Mutating a nanobody against a Halococcus Hsp20/alpha crystallin family protein

Target, the Halococcus Hsp20/alpha crystallin family protein (possibly one domain of it): MSLSDALANLPEPVFADGYESETAYLLVVDLPGVTDETLDVRVERGRLHVEARRAKTPPTAFRYRREDRPLFVEFSLPLVPRIDETGIEGSLDHGTLTLTLPKREATATSIPITTDDRSDGQ

Starting nanobody, numbered sequentially along the chain: QVQLVESGGGLVQPGGRLRLSCAASGFTFSLSAMQWYRQSPGTERELVAAISALLGTTDYGDSVKGRFTISRDNAKTTVYLEMNSLKPEDTATYYCSARNIPDQYWGRGTQVTVSS

Modelled complex:
């Protein structure tokens, strides 16, 4: 499952953008009304979990006629193996959560095997 | 504005213990990696300890490994450095640092002096 596929499966009404660079993915999530004290971001078993709560209280002398904005926002998405989970960082600014998901440095999966075989060509 | 305020430094005898605290504000502490650095006059700042944002993964400089412990309390937006078995060579100004890509923020430092 790609990051793009995972974002497409987020529950409504979670809105998010995903970006990619050579070194990182960037996830931008709308969480209006959420604060540092009401946000919880965790990584467990290769999944990113976000739990958030908005302060929603009707103003004095008012009652709800329609309540569509959820009090709690909760979602998770799988982290592709390329993501270095130890380096995930982010910020919450004016109700927008930004997470930087750094890519692991590429490791050599094989040592190139030359067809000229230098041991023979000596 | 980002603020990092270190406290808990002082004069201590060799073999002693100190606990440094760094009170942080002005950024999303729970999503930021935190570090302690130190510097003696005439030297470059060196990394002492680091703790990652989400996993709490710690890393230590070789000279302090096994003697120092970094920890964080996200509810208090505070990072700590427990320093045990202190040696004269641990004498330095200790700085709290926060990484918030692309920037790195620094406190003003707290002095630790280890001498007889």
């Amino acid at each position: 499952m790609s990051l793009s596929d995972a974002l497409a499966n987020l529950p409504e009404p979670v809105f998010a953008d995903g970006y990619e660079s050579e070194t990182a993915y960037l996830l931008v999530v709308d969480l209006p009304g959420v604060t540092d004290e009401t946000l919880d971001v965790r990584v467990e078993r290769g999944r990113l979990h976000v739990e958030a709560r908005r302060a929603k209280t009707p103003p004095t002398a008012f009652r709800y006629r329609r309540e569509d904005r959820p009090l709690f926002v909760e979602f998770s998405l799988p982290l592709v193996p390329r993501i270095d989970e130890t380096g995930i960082e982010g910020s919450l600014d004016h109700g927008t959560l930004t997470l930087t998901l750094p890519k692991r440095e590429a490791t050599a999966t094989s040592i190139p095997i030359t067809t000229d075989d230098r041991s023979d060509g000596q | 504005q980002v603020q990092l305020v270190e406290s808990g430094g002082g004069l201590v005898q060799p073999g002693g213990r100190l606990r440094l605290s760094c009170a942080a504000s002005g950024f999303t502490f729970s999503l930021s990696a935190m570090q302690w650095y130190r510097q003696s006059p005439g030297t470059e700042r060196e990394l002492v300890a680091a703790i990652s944002a989400l996993l709490g993964t710690t890393d230590y400089g070789d000279s302090v490994k096994g003697r120092f412990t970094i920890s964080r309390d996200n509810a208090k937006t505070t990072v700590y450095l427990e320093m045990n078995s202190l040696k004269p060579e641990d004498t330095a100004t200790y700085y709290c640092s926060a990484r918030n890509i692309p920037d790195q923020y620094w406190g003003r430092g707290t002095q630790v002096t280890v001498s007889s």

All structures and binding effects here are computed predictions, not measurements.

Round 1 tries S52A/L55T in CDR2. Ser52 grazes target Thr86, and Leu55 rests against target Val43, Glu85 and Thr86. The variant is predicted to bind better and becomes the baseline. Thr55 gives up Val43 but keeps the other two, while binder Ala52 and Thr57 now pack against Thr86. The smaller side chains may together let the loop settle closer.

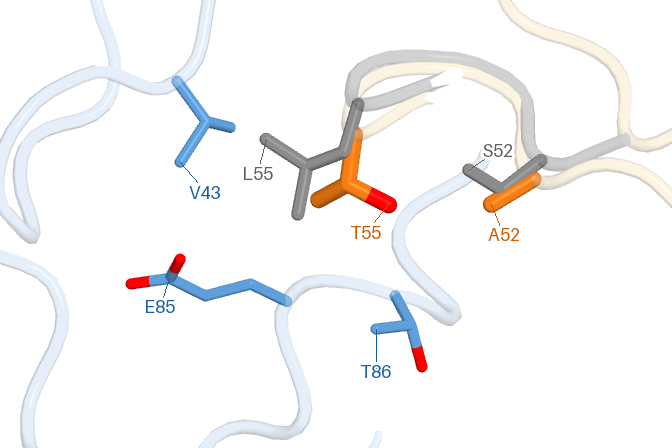
S52A/L55T beside target Val43, Glu85 and Thr86, with old side chains gray, new ones orange and target residues blue. The close-ups each come from a single predicted structure, whose polar contacts are dashed; the text goes by what most predictions agree on, which may be fewer bonds.

Round 2 makes L54G/N100H. Leu54 lies against target Val41, Val43 and Ile88, and Asn100 hydrogen-bonds to the backbone of target Gly90. Predicted binding is far lower, and the baseline stays. No reliable pose emerges. Glycine would leave that hydrophobic patch uncovered, a plausible cause, though His100 may contribute.

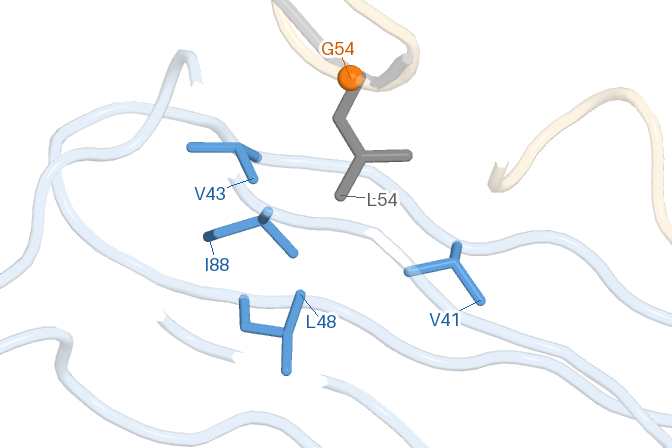
L54G overlaid on the earlier pose, with target Val41, Val43 and Ile88.

Round 3 tests I101K/P102G in CDR3. The Ile101 backbone hydrogen-bonds to target Glu89, while Pro102 has no lasting contact. Predicted affinity goes up, and both mutations are kept. In a shifted pose, Lys101 lies along target Ser91 and forms a salt bridge with target Asp93, while binder Thr28 leaves Ser91. The charge pair probably helps, perhaps aided by glycine's flexibility.

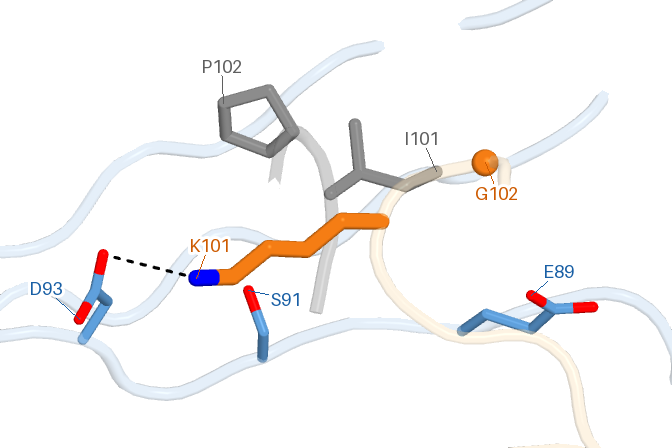
I101K/P102G with target Glu89, Ser91 and Asp93.

Round 4 alters the binder by A33K/L54V/T57S. On the target, Ala33 brushes Glu89, Leu54 covers Val41, Val43 and Ile88, and Thr57 meets Thr86. The modelled grip stays about as it was, so the baseline stands. The pose moves, Val54 adds target Arg42, and Lys33 and Ser57 keep their predecessors' contacts. Binder Thr28 and Ala53 also gain target Ser91 and Glu89, respectively, so extra contacts need not bring a net gain.

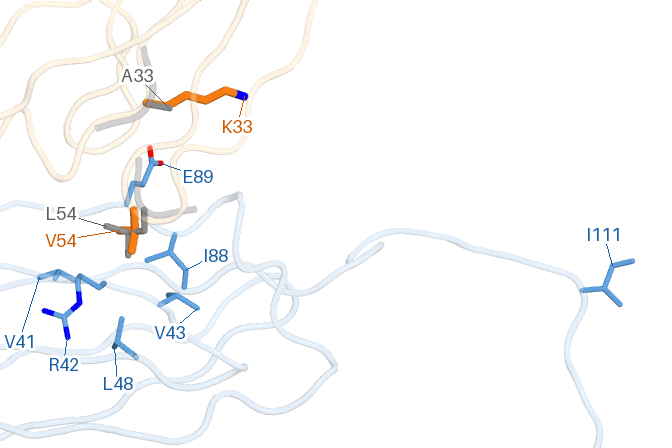
L54V and A33K with target Val41, Arg42, Val43, Ile88 and Glu89.

Round 5 introduces T55L/R99P. Thr55 sits against target Glu85 and Thr86, while Arg99 forms a salt bridge with target Glu89 and touches target Pro112. The model reports greatly impaired binding, and the pair is dropped. No dependable complex is found. Proline removes the charge and constrains the CDR3 backbone, which could explain the loss, but Leu55 is also suspect.

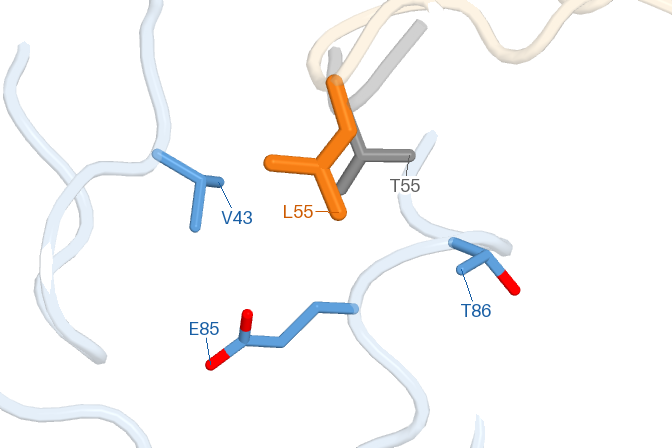
T55L with target Val43, Glu85 and Thr86.

Round 6 tries L31Q/Q35F. Leu31 nestles among target Val41, Gly90, Ser91 and Leu99, sharing a backbone-to-backbone hydrogen bond with Gly90. Gln35 only skims target Pro112. The variant is predicted to bind far worse and is set aside. Its placement is uncertain, but polar glutamine likely suits leucine's greasy site poorly, and the bulk of Phe35 may add trouble.

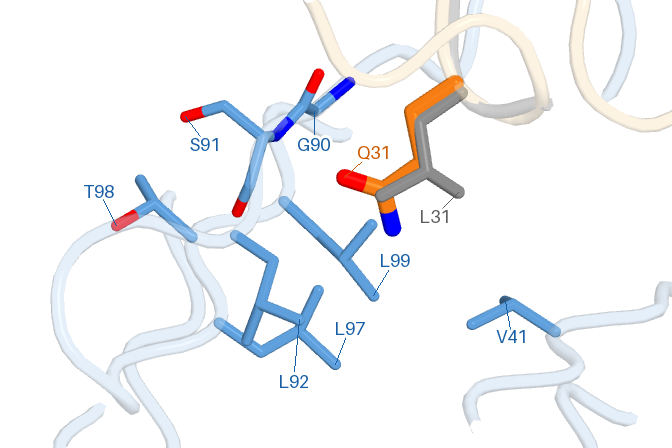
L31Q overlaid on the earlier pose, with target Val41, Gly90, Ser91 and Leu99.

Round 7 makes T55S/K101N. Thr55 contacts target Glu85 and Thr86, and Lys101 contacts target Ser91 and Asp93. Computed binding is lower, so the baseline holds. Ser55 hardly reaches its neighbours, and Asn101 trades the salt bridge for a hydrogen bond to target Thr100. As the pose shifts, binder Asn100 bonds to the target's Gly90 backbone, and binder Thr28 regains Ser91 but loses a hydrogen bond to target Asp36. The gains apparently cannot replace the lost charge and methyl group.

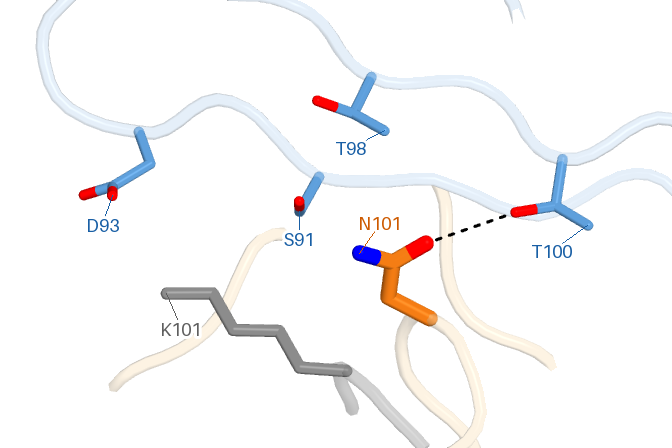
K101N with target Ser91, Asp93 and Thr100.

Round 8 tests F27W/L31P/D59W. Phe27 and Asp59 lightly touch target Asp36 and Ile111, respectively, and Leu31 fills its site by target Gly90. Predicted affinity falls sharply, and nothing is kept. The model cannot place this variant with confidence. Proline lacks a backbone NH and may break the pairing with Gly90, though two large tryptophans confound that reading.

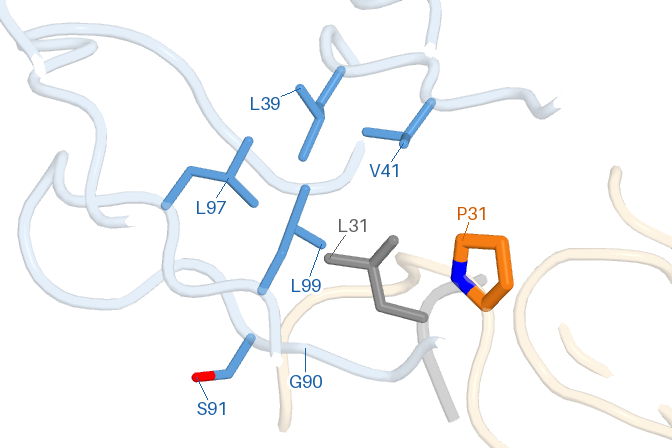
L31P overlaid on the earlier pose, with target Val41, Gly90 and Leu99.

Round 9 alters the binder by L31I/L54I/T55V. Both leucines touch target Val41, and Thr55 lies against target Glu85 and Thr86. The predicted grip loosens greatly, and the baseline remains. There is no trustworthy pose to explain why such conservative changes cost so much. Isoleucine's branching near the backbone may fit poorly, or Val55 may miss the hydroxyl.

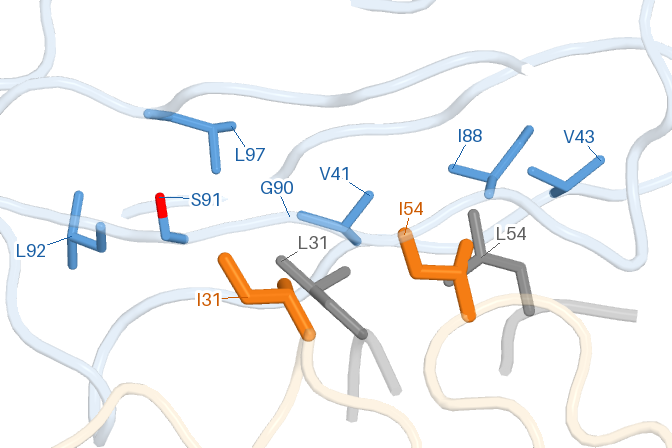
L31I and L54I with target Val41, Val43, Ile88 and Gly90.

Round 10 introduces L54V/R99K/N100Y. Leu54 covers target Val41, Val43 and Ile88, Arg99 engages target Glu89 and Pro112, and Asn100 now has no stable partner. The model reports improved binding, and this becomes the baseline. In a shifted pose, Val54 exchanges Val43 for target Arg42, Lys99 rests on Glu89 without the salt bridge, and Tyr100 packs against target Ser91. Binder Ala53 gains Glu89, and binder Thr28 gains Ser91 while losing its hydrogen bond to target Asp36. Since Val54 belonged to a neutral variant in round 4, the tyrosine is an appealing explanation, but it is not isolated.

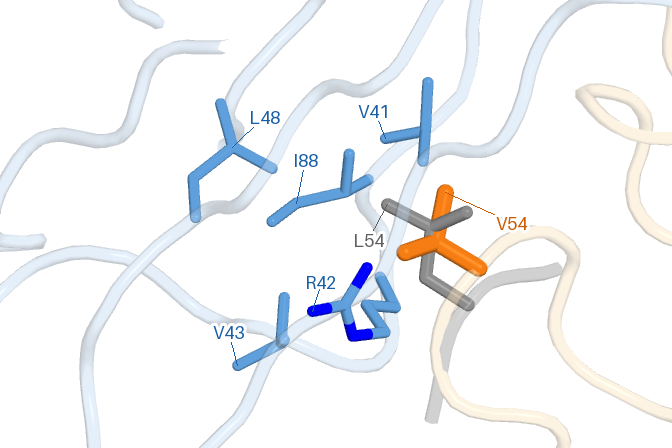
L54V with target Val41, Arg42, Val43 and Ile88.

Round 11 tries A52S/T55L/Y100N, restoring three starting residues. Ala52, Thr55 and Tyr100 touch target Thr86, Glu85 and Ser91, respectively. The variant is predicted to bind far worse and is discarded. Ser52 only grazes Thr86, Asn100 has no steady partner, and binder Lys101 loses Ser91. Leu55 adds target Val43 and Thr86, and binder Thr28 again bonds to target Asp36, but the lost packing seems to matter more.

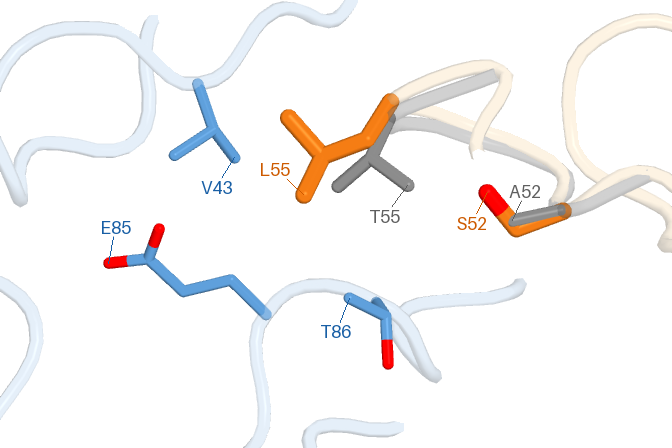
T55L and A52S with target Val43, Glu85 and Thr86, the old binder overlaid on the new pose.

Round 12 makes A33K/A53Y. Ala33 brushes target Glu89, and Ala53 sits against it. Predicted binding is much lower, and the baseline is unchanged. No convincing pose results. Lys33 was tolerated in round 4, so the likelier problem is tyrosine crowding a space suited to alanine.

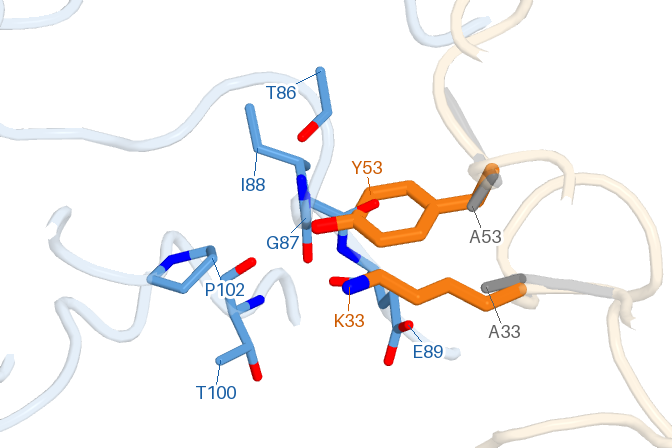
A33K/A53Y overlaid on the earlier pose, with target Thr86, Ile88 and Glu89.

Round 13 tests T28R/L31S. Thr28 touches target Asp36 and Ser91 and hydrogen-bonds to the backbone of target Leu92, while Leu31 reaches target Val41 and Leu99. Predicted affinity drops steeply, and neither mutation is kept. The binding geometry is unresolved. Serine is probably too small and polar to replace leucine, and arginine may not reproduce threonine's short-range bond.

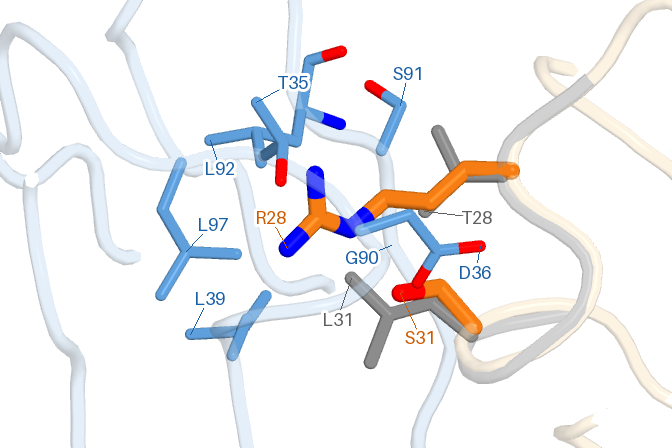
T28R/L31S overlaid on the earlier pose, with target Asp36, Gly90, Ser91 and Leu92.

Round 14 alters the binder by F29N/T55L. The Phe29 backbone hydrogen-bonds to target Asp36, and Thr55 meets target Glu85. The modelled grip is greatly loosened, so the baseline stays. No clear pose is available. Leu55 again accompanies a loss, although removing the Phe29 ring could also unsettle CDR1 from within.

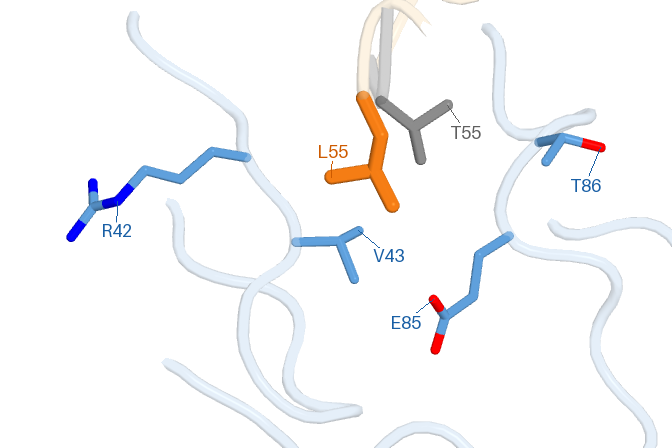
T55L overlaid on the earlier pose, with target Val43, Glu85 and Thr86.

Round 15 introduces F29H/K99R. Phe29 bonds through its backbone to target Asp36, and Lys99 lies on target Glu89. The model reports severely impaired binding, and the pair is dropped. The complex cannot be reliably placed. Arg99 served in earlier baselines, so suspicion falls on His29, which may support the loop less well than phenylalanine.

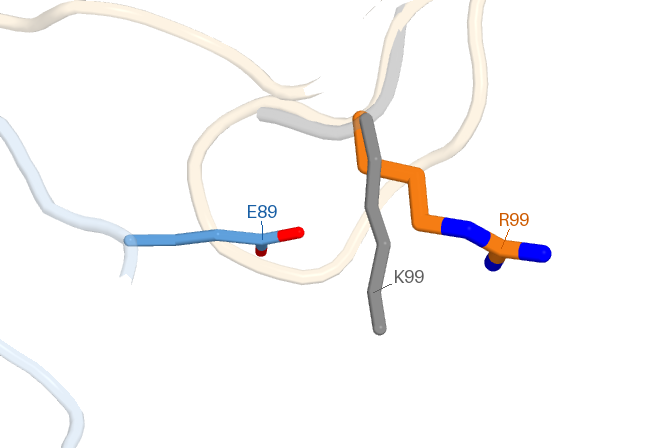
K99R overlaid on the earlier pose, with target Glu89.

Round 16 tries A52P/A53G/K101V. The alanines rest on target Thr86 and Glu89, and Lys101 engages target Ser91 and Asp93. The variant is predicted to bind far worse and is not carried forward. Without a dependable pose the cause is uncertain, but valine cannot form the salt bridge, and proline followed by glycine could reshape CDR2.

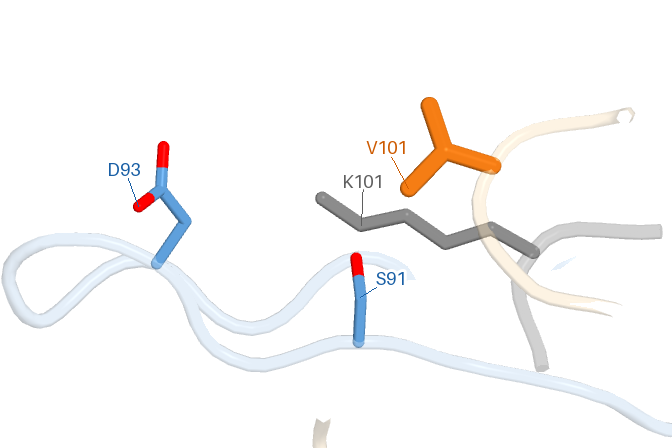
K101V with target Ser91 and Asp93.

Round 17 makes F27M/L31D. Phe27 skims target Asp36, and Leu31 contacts target Val41, Gly90, Ser91 and Leu99. Computed binding is far lower, and the baseline holds. No credible arrangement emerges. Burying a carboxylate among hydrophobic side chains is the likely cost, though Met27 is not tested alone.

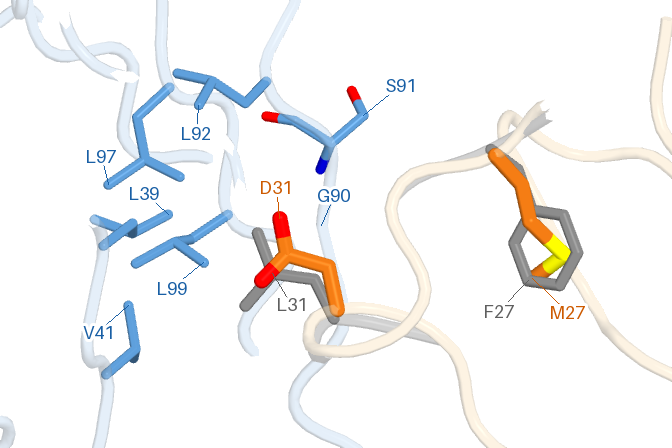
F27M/L31D overlaid on the earlier pose, with target Val41, Gly90 and Leu99.

Round 18 tests F29V/S30Y/Y100S. Ser30 and the Phe29 backbone hydrogen-bond to target Asp36, and Tyr100 leans on target Ser91. Predicted affinity goes far down, and the baseline stays. In a shifted pose, Tyr30 packs against target Val41 and bonds to the backbones of target Leu39 and Val41, while Val29 and Ser100 make no lasting contact. Binder Thr28 gains a bond to Asp36 but loses target Ser91 and Leu92, and binder Leu31 loses target Leu99. CDR1 appears to be pulled out of its seat.

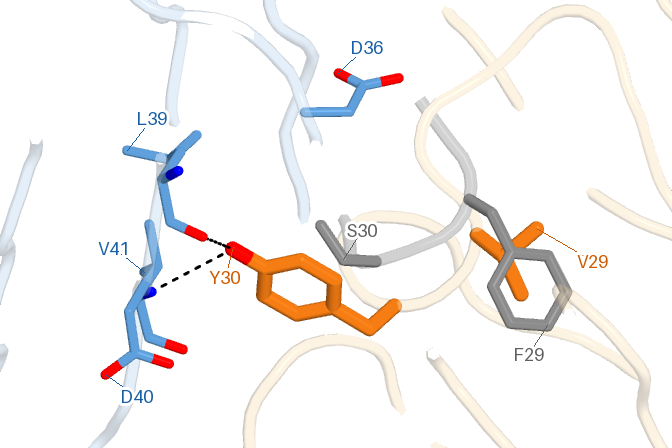
S30Y and F29V with target Asp36, Leu39 and Val41.

The best design is the round 10 baseline, S52A/L54V/L55T/R99K/N100Y/I101K/P102G, predicted to bind far better than the start through a confidently modelled interface: QVQLVESGGGLVQPGGRLRLSCAASGFTFSLSAMQWYRQSPGTERELVAAIAAVTGTTDYGDSVKGRFTISRDNAKTTVYLEMNSLKPEDTATYYCSAKYKGDQYWGRGTQVTVSS

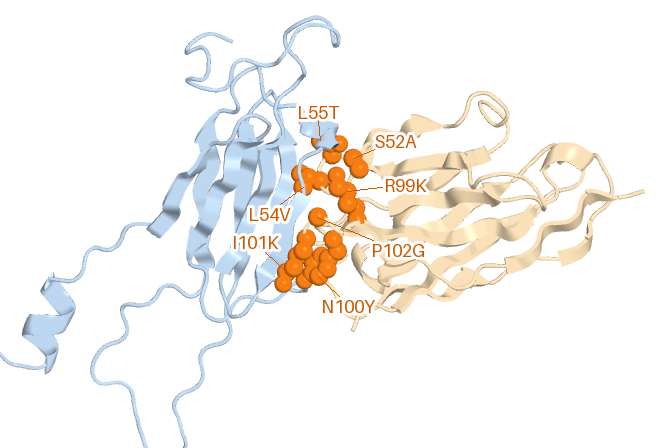
The whole final complex, with the target pale blue, the binder pale orange and side chains that differ from the start as orange spheres.

The predictions favor a binder that covers the target strand from Glu89 to Asp93 and the hydrophobic surface around Val41. Because mutations always come in groups, each positional preference is an inference. In CDR1, they favor Leu31, packed against target Val41 and Leu99 and backbone-paired with target Gly90. Every variant replacing it fares far worse, even with isoleucine. Beside it, Thr28 and Ser30 supply short polar side chains for target Leu92 and Asp36, and Phe29 probably holds the loop's shape.

In CDR2, the predictions favor small alanines at 52 and 53, hydrophobic valine or leucine at 54 against target Val41 and Ile88, and threonine at 55 beside target Glu85. In CDR3, they favor a long basic residue at 99 by target Glu89, tyrosine at 100 over target Ser91, and lysine at 101 to pair with target Asp93. They argue against replacing binder Phe29 or Leu31, placing bulk at 53, glycine at 54 or leucine at 55, introducing proline at these contacts, and removing the charge at 101.